The starting design is a 117-residue nanobody (VHH) set against a largely helical face of an Hpt domain-containing protein from unclassified Flavobacteriaceae. The structures described here are computed, and every effect on binding comes from a prediction rather than an experiment.

Target sequence: MDTPNLNYIKELSDGDKKFEEKLLSVLKKEFPLELNSFLNNYQKKDYKKSAEDVHKLKHKISILGLVNGYRVATDFENELKLESDSLYESFMQIINQIKLFLKINPL

Starting nanobody sequence: EVQLVESGGGLVQPGGSLRLSCVGSGRFLRYSDPGWYRQAPGQEPEFLARIYTDGSTYYADSVKGRFTISRDLAKSTVYLQMDYLKPEDTAVYYCNARLDGLSLSAWGQGTQVTVSS

This is the structural model for those sequences.
Amino acid sequence: MDTPNLNYIKELSDGDKKFEEKLLSVLKKEFPLELNSFLNNYQKKDYKKSAEDVHKLKHKISILGLVNGYRVATDFENELKLESDSLYESFMQIINQIKLFLKINPL
Amino acid sequence: EVQLVESGGGLVQPGGSLRLSCVGSGRFLRYSDPGWYRQAPGQEPEFLARIYTDGSTYYADSVKGRFTISRDLAKSTVYLQMDYLKPEDTAVYYCNARLDGLSLSAWGQGTQVTVSS
Repeated sequence: MDTPNLNYIKELSDGDKKFEEKLLSVLKKEFPLELNSFLNNYQKKDYKKSAEDVHKLKHKISILGLVNGYRVATDFENELKLESDSLYESFMQIINQIKLFLKINPL
Repeated sequence: EVQLVESGGGLVQPGGSLRLSCVGSGRFLRYSDPGWYRQAPGQEPEFLARIYTDGSTYYADSVKGRFTISRDLAKSTVYLQMDYLKPEDTAVYYCNARLDGLSLSAWGQGTQVTVSS
């Protein structure tokens, strides 16, 4: 049941197709920037900044309807604040689902 | 293409009341934290009130007890009820909202409120 989808975005836009397209456009623009920031900070072992990046990314995860993914991201964010990273691979699996989803959905 | 549109401004006598409305695209206002600001000529914008998605509210001290923010979720509309208006309340009033989780925010064009004898 934890599959990326546009249900929240469609609920928010309430049939306003131009607004729906704007929401998706902003998501598609911001997600790669936030992900790149995370990967750079994580590579440098700056776990405090990595947690800040995960915080932003988890909202995108939630917007795409990934309820369990949001829980994993929240736990990972909290781990990073304590300088632990055991959930990295689980988090990246969620990220990779989103990357594929956004690539397939051109709008 | 997020638009916020204010209405309900006008001329009112001291001690009078006005209700401002703010309407937004789709359900933007339902899923954001809309607020009201005002700006008198030559002044910086002043925050007045905000309503959060959980329904809680926050008011600036200058208007607490006189102004009430509310919303109608079915109409995607946010209101500012202004009571006991004073000449110093004269300003252009703006609504503003930001969608949590995306860098998407909007300001209205403003509506003039004039409190004068």

Residues are numbered sequentially along each chain, not by an antibody scheme, and all substitutions are in the nanobody. In CDR1, Arg27 forms salt bridges with target Glu11 and Asp14 and a backbone hydrogen bond with target Leu12. Tyr31 lies against target Tyr8, Glu11 and Leu12, while Phe28 and framework Val2 rest on target Phe19.

In CDR3, Leu99 meets target Leu12, the Gly101 backbone hydrogen-bonds to target Lys60, and Leu102 nestles among target Val26, Leu27, Lys60 and Ile63. Ser103 bonds to target Glu30 through both backbone and side chain, and Leu104 leans on target Lys22. This sequence is the first working design, the best so far against which each new design is compared.

For p.Gly26Lys + p.Phe28Leu + p.Leu102Phe + p.Leu104Asn, the predicted verdict is strongly detrimental. No reliable binding arrangement emerges, so the new contacts are unknown. Three hydrophobic contact residues change together, and any of them, or the new lysine, could be responsible.

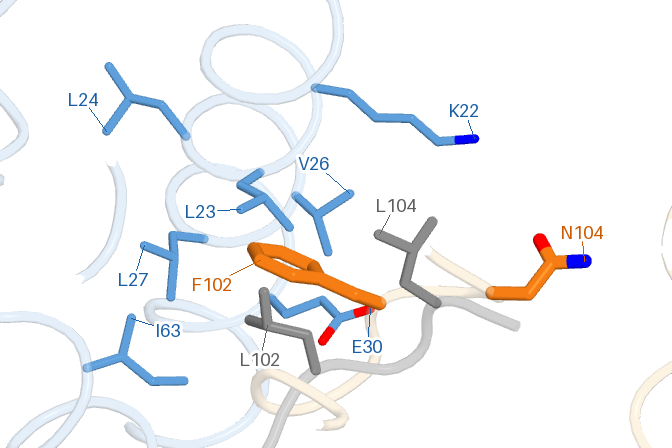
The p.Leu102Phe and p.Leu104Asn sites near target Lys22, Val26, Leu27 and Ile63, with old side chains gray, new ones orange and target residues blue. Here and below, any dashes link polar atoms that lie close in one sampled model; only those that persist from model to model count as bonds in the text.

The p.Arg27Lys + p.Tyr52Thr variant shows improved predicted binding and becomes the working design. Lys27 keeps the salt bridge to target Glu11 and the backbone bond to target Leu12. It gives up the bridge to target Asp14 but lies against all three residues. Position 52 makes no lasting contact before or after, and the contacts do not establish which substitution helps.

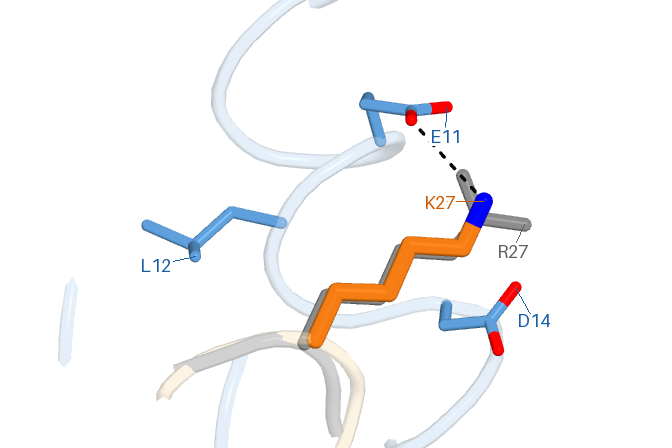
The p.Arg27Lys site with target Glu11, Leu12 and Asp14.

The predicted change in binding for p.Gly26Ser + p.Ser103Asp is a decrease. Asp103 retains the backbone bond to target Glu30 but replaces a hydrogen-bonding hydroxyl with a negative charge, which probably repels the glutamate. Ser26 only grazes target Asp14, and neighbouring Lys27 loses its hold on target Leu12, so both loops may contribute.

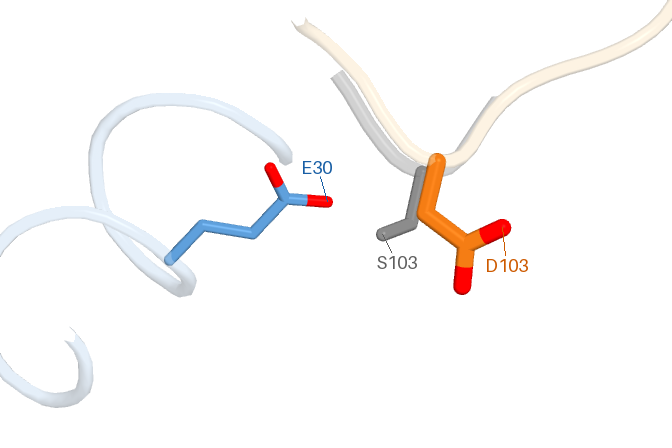
The p.Ser103Asp site with target Glu30.

Against the working design, p.Phe28Tyr + p.Ser103Asn is predicted to be weaker. Tyr28 still rests on target Phe19, whereas Asn103 keeps only the backbone bond to target Glu30. The missing side-chain bond is one possible cost, and the extra hydroxyl at a hydrophobic contact is another.

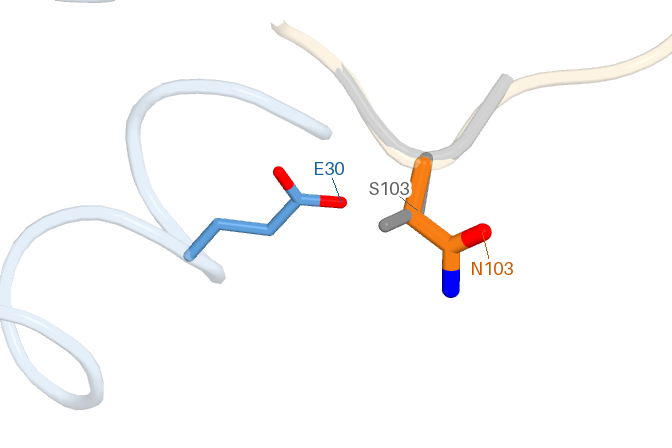
The p.Ser103Asn site with target Glu30.

The computed verdict on p.Phe28Arg + p.Tyr31Ile + p.Leu99Val + p.Gly101Phe is severely detrimental, and the nanobody cannot be placed with confidence. A charge replaces the ring that met target Phe19, both side chains at 31 and 99 shrink from their former fit on target Leu12, and a glycine becomes bulky. These effects cannot be separated.

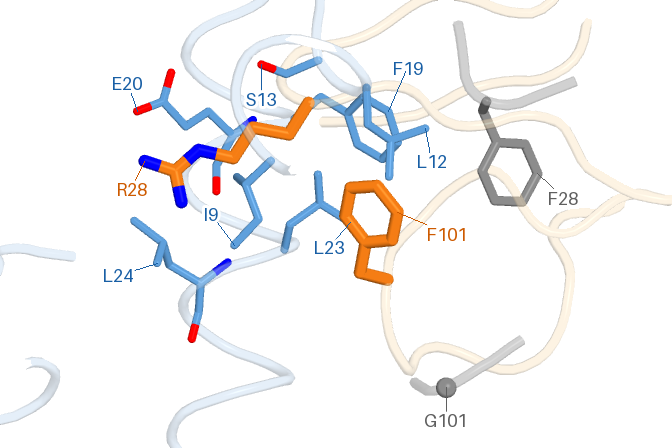
The p.Gly101Phe and p.Phe28Arg sites, laid onto the earlier design's pose, with target residues including Leu12, Phe19 and Leu23.

The p.Phe28Met + p.Leu99Phe + p.Ser103Val + p.Leu104His variant shows greatly reduced binding in the prediction, with no dependable model of the complex. Methionine is hydrophobic but lacks the flat ring that met target Phe19, and valine has no hydroxyl for target Glu30. Either could matter, as could the larger rings at 99 and 104.

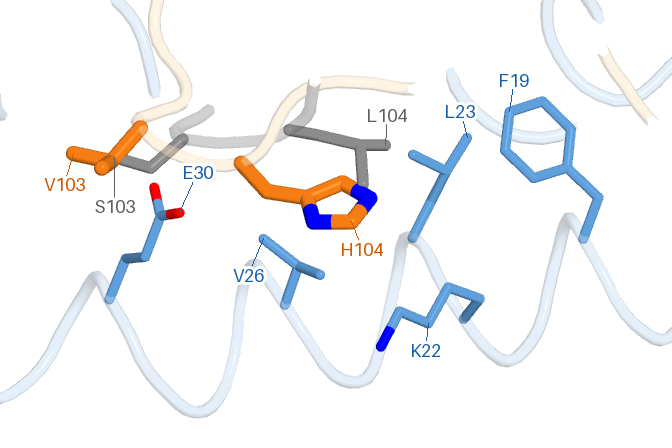
The p.Leu104His and p.Ser103Val sites near target Phe19, Lys22, Val26 and Glu30.

For p.Asp54Ser + p.Asp100Pro, the predicted change in binding is essentially none, and the working design stands. Position 54 stays out of steady contact. Asp100 only brushed target His59 and Ile63, and Pro100 brushes just the latter, suggesting that this turn of CDR3 tolerates a more rigid residue.

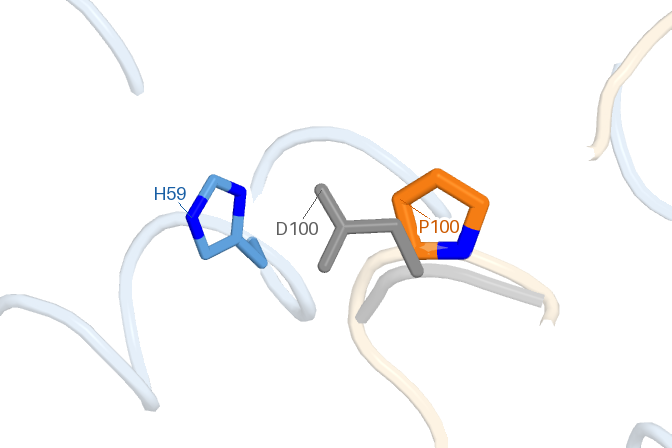
The p.Asp100Pro site with target His59.

Compared with the working design, p.Gly26Tyr + p.Phe28Arg + p.Asp100Trp + p.Leu102Phe is predicted to be far weaker. Its placement is too uncertain for contacts to be read. Three new aromatic side chains may crowd the interface, while arginine again displaces the ring facing target Phe19.

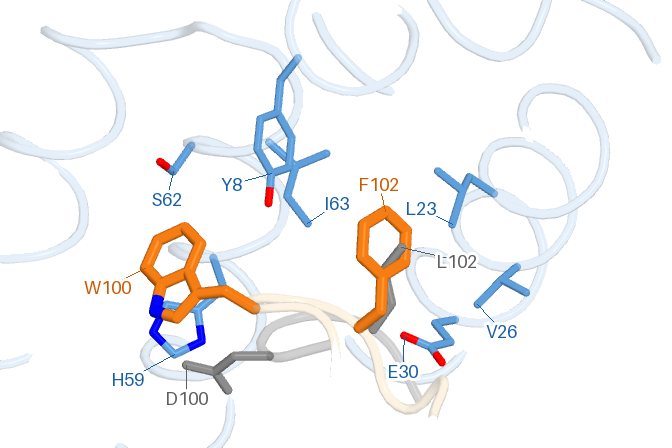
The p.Leu102Phe and p.Asp100Trp sites near target Val26, His59 and Ile63.

Modelling p.Leu99Ile + p.Ser103Asn returns a detrimental verdict. Ile99 reaches target Phe19 as well as Leu12, and Asn103 this time keeps both kinds of hydrogen bond to target Glu30. Lys27, however, loses its packing and backbone bond with target Leu12. Local gains may therefore come at the expense of the other loop, and a missing bond to the glutamate cannot be the general explanation for asparagine's showing.

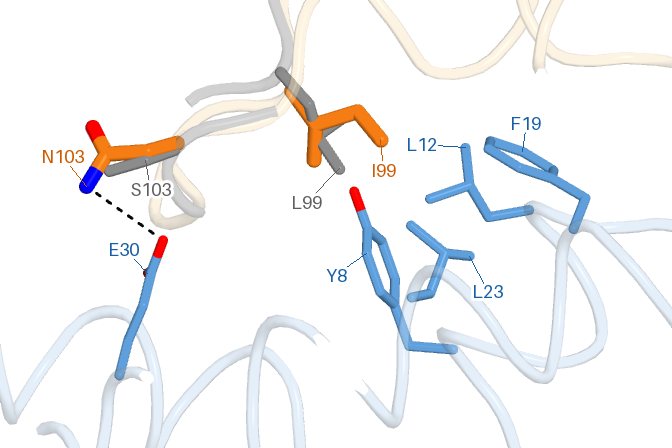
The p.Leu99Ile and p.Ser103Asn sites with target Leu12, Phe19 and Glu30.

The p.Lys27Asn + p.Leu29Phe + p.Asp100Pro + p.Leu104Val variant is predicted to bind better, and all four substitutions are carried forward. Asn27 trades the salt bridge and the backbone bond to target Leu12 for hydrogen bonds to the backbone of target Glu11 and to target Asp14. A short amide, able to donate and accept, plausibly suits this helix-to-loop junction.

Val104 meets target Phe19, Leu23 and Val26, a more hydrophobic setting than the lysine that Leu104 touched, and the backbone of nanobody Glu1 gains a bond to target Asp16. Phe29 makes no steady contact and Pro100 remains marginal. Positions 27 and 104 are the likeliest contributors, although neither is tested alone.

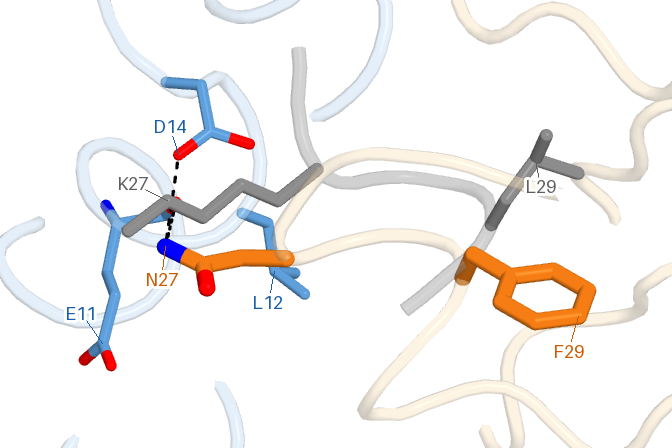
The p.Lys27Asn and p.Leu29Phe sites with target Glu11, Leu12 and Asp14.

The computed change in binding for p.Phe28Gly + p.Leu102Arg is a large decrease, with no credible docking arrangement. Glycine removes the side chain that met target Phe19. Arginine puts a charge where leucine sat among target Leu23, Val26, Leu27 and Ile63. Both changes probably sacrifice hydrophobic burial.

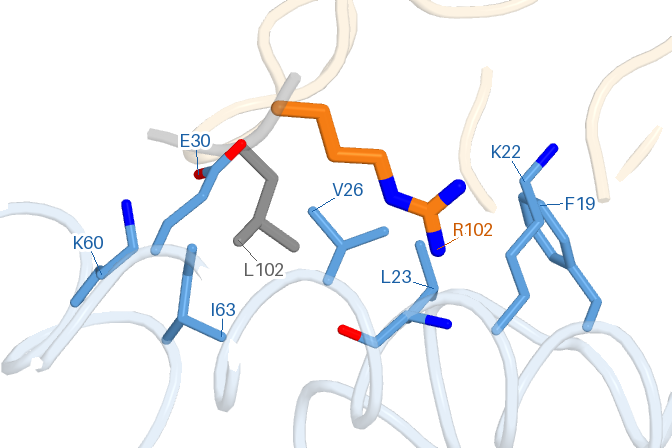
The p.Leu102Arg site, laid onto the earlier design's pose, near target Leu23, Val26, Lys60 and Ile63.

Relative to the working design, p.Phe28Trp + p.Ser103Asn is predicted to be weaker. Trp28 stays on target Phe19, but adjacent Asn27 loses its packing on target Glu11 and Leu12 and its backbone bond to target Asp14, perhaps because the larger ring shifts CDR1. Asn103 holds target Glu30 by its backbone alone.

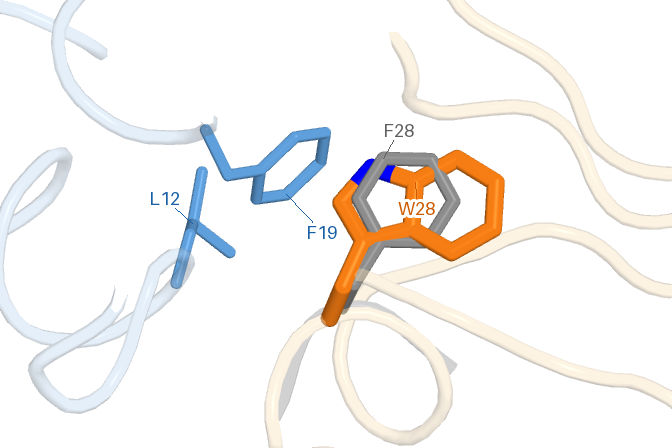
The p.Phe28Trp site with target Leu12 and Phe19.

The prediction judges p.Tyr31Ile + p.Ser103Gly strongly detrimental and leaves the binding orientation unresolved. Isoleucine cannot reproduce the tyrosine's hydrogen bond to target Glu11, and its branching may fit poorly. Glycine removes the hydroxyl that engaged target Glu30 and may loosen CDR3.

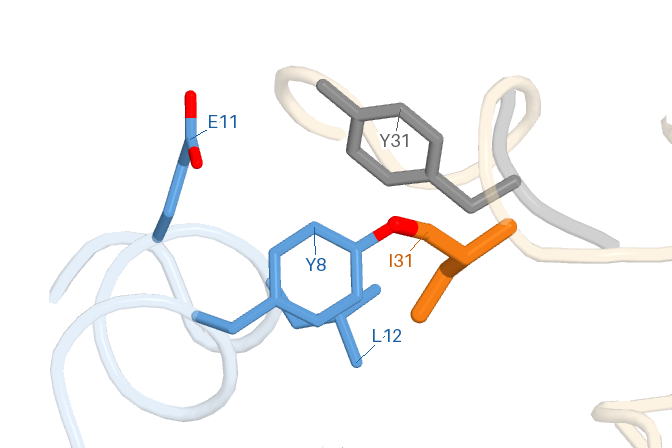
The p.Tyr31Ile site with target Tyr8, Glu11 and Leu12.

The p.Tyr31Ala + p.Gly101His variant shows improved predicted binding and is adopted as the working design. His101 keeps the backbone bond to target Lys60 and adds packing against target His59, while Leu102 regains contact with target Lys60. Ala31 only skims target Tyr8 and Leu12, and Leu99 eases away from the latter.

The CDR3 gains may outweigh these losses. Tyr31 is evidently dispensable here, so the loss of its contacts alone is unlikely to explain the preceding design.

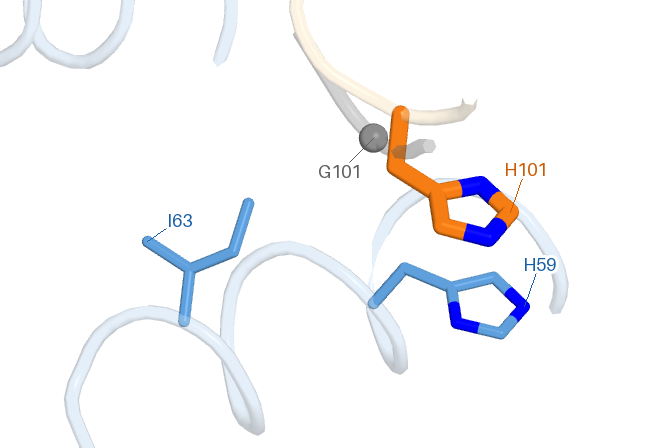
The p.Gly101His site with target His59 and Ile63.

For p.Asn27Arg + p.Pro34Leu + p.His101Ala + p.Ser103Thr, the predicted change in binding is a decrease. Arg27 restores a salt bridge to target Glu11 but loses the asparagine's hydrogen bonds. Ala101 touches target His59 and Ile63, Thr103 preserves the bonds to target Glu30, and position 34 stays out of contact. Leu99 returns to target Leu12 as Leu102 leaves target Lys60. The exchange at 27 is a plausible but unproven cause.

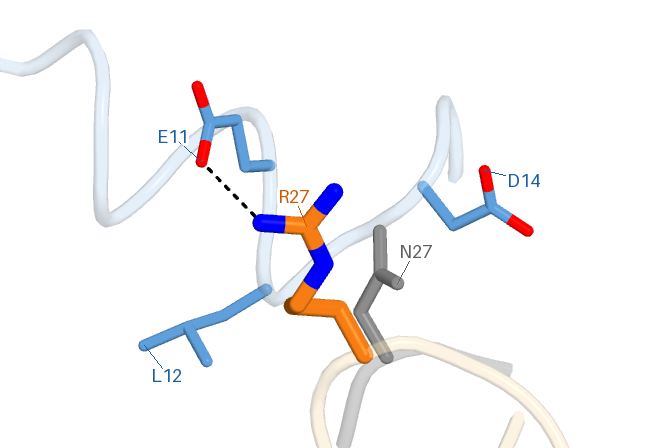
The p.Asn27Arg site with target Glu11, Leu12 and Asp14.

Set against the working design, p.Gly26Ala + p.Phe28Val + p.Ser103Ile + p.Val104Thr is expected to be far weaker, and no trustworthy complex results. The ring at 28 and the hydroxyl at 103 both disappear, while threonine brings a polar group to the patch of target Phe19, Leu23 and Val26. No single cause can be assigned.

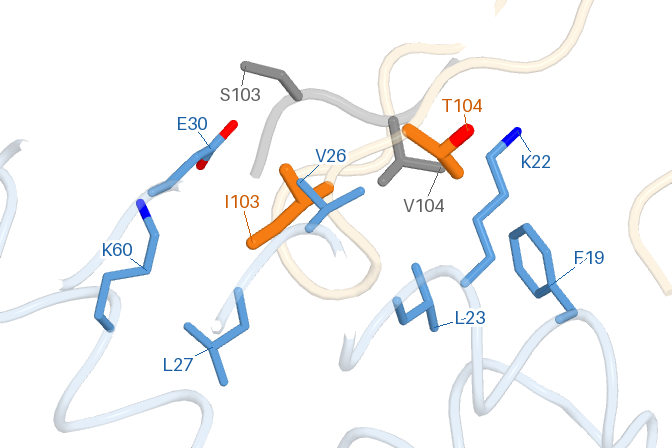
The p.Ser103Ile and p.Val104Thr sites, laid onto the earlier design's pose, near target Phe19, Leu23, Val26 and Glu30.

The predicted verdict for p.Leu99Val + p.Leu102Val is strongly detrimental. Where Leu102 spanned target Leu23, Val26, Leu27 and Lys60, Val102 reaches only the valine. Val99 settles on target Leu23 and Val104 gains target Lys22, but nanobody Glu1 and Asn27 lose their bonds to target Asp16 and Asp14, respectively. The shorter side chains probably underfill the hydrophobic surface and let the nanobody shift.

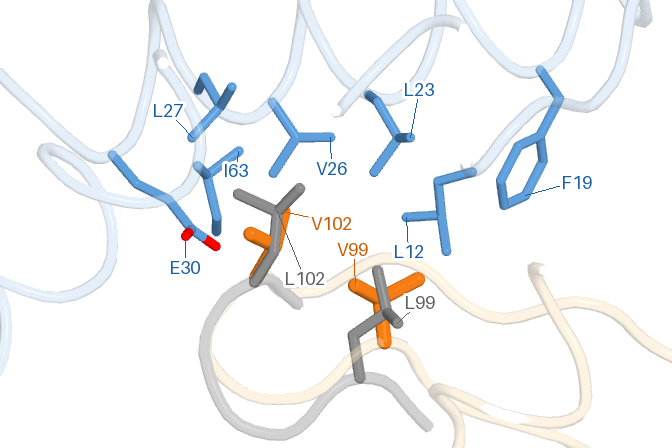
The p.Leu102Val and p.Leu99Val sites with target Leu12, Leu23, Val26 and Leu27.

The best design overall thus carries p.Arg27Asn + p.Leu29Phe + p.Tyr31Ala + p.Tyr52Thr + p.Asp100Pro + p.Gly101His + p.Leu104Val relative to the start. It is predicted to bind far better than the starting design, with a confidently modelled interface.

Final nanobody sequence: EVQLVESGGGLVQPGGSLRLSCVGSGNFFRASDPGWYRQAPGQEPEFLARITTDGSTYYADSVKGRFTISRDLAKSTVYLQMDYLKPEDTAVYYCNARLPHLSVSAWGQGTQVTVSS

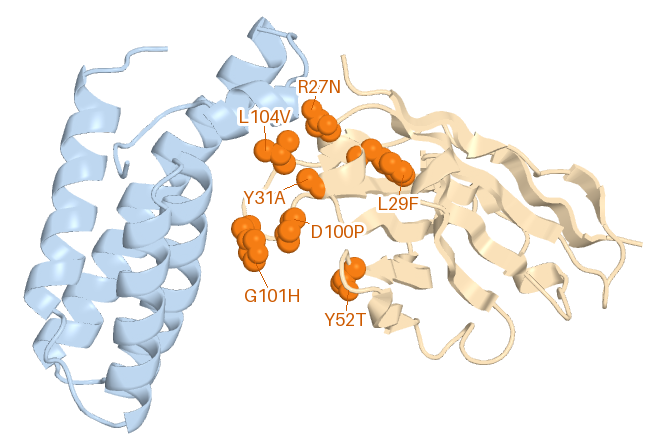
The final complex, with the target pale blue, the nanobody pale orange and side chains that differ from the start as orange spheres.

The predictions favor a binder that covers the target's hydrophobic surface of Phe19, Leu23, Val26 and Leu27, using phenylalanine at 28, leucine at 102 and a compact valine at 104, supported by framework Val2. Around this core, they favor asparagine at 27 for target Glu11 and Asp14, histidine at 101 for target His59 and Lys60, and serine at 103 for target Glu30. The backbone of nanobody Glu1 adds a bond to target Asp16, while position 31 can be as small as alanine and position 100 accepts proline.

The predictions disfavor non-aromatic residues at 28, which always accompany an unresolved complex, and even tyrosine or tryptophan there appears only in poorer designs. They also argue against shortening, enlarging or charging Leu102, and against replacing Ser103, with an acid facing target Glu30 a clear chemical mismatch. Because every substitution is tested in combination, these preferences remain inferences from recurring patterns.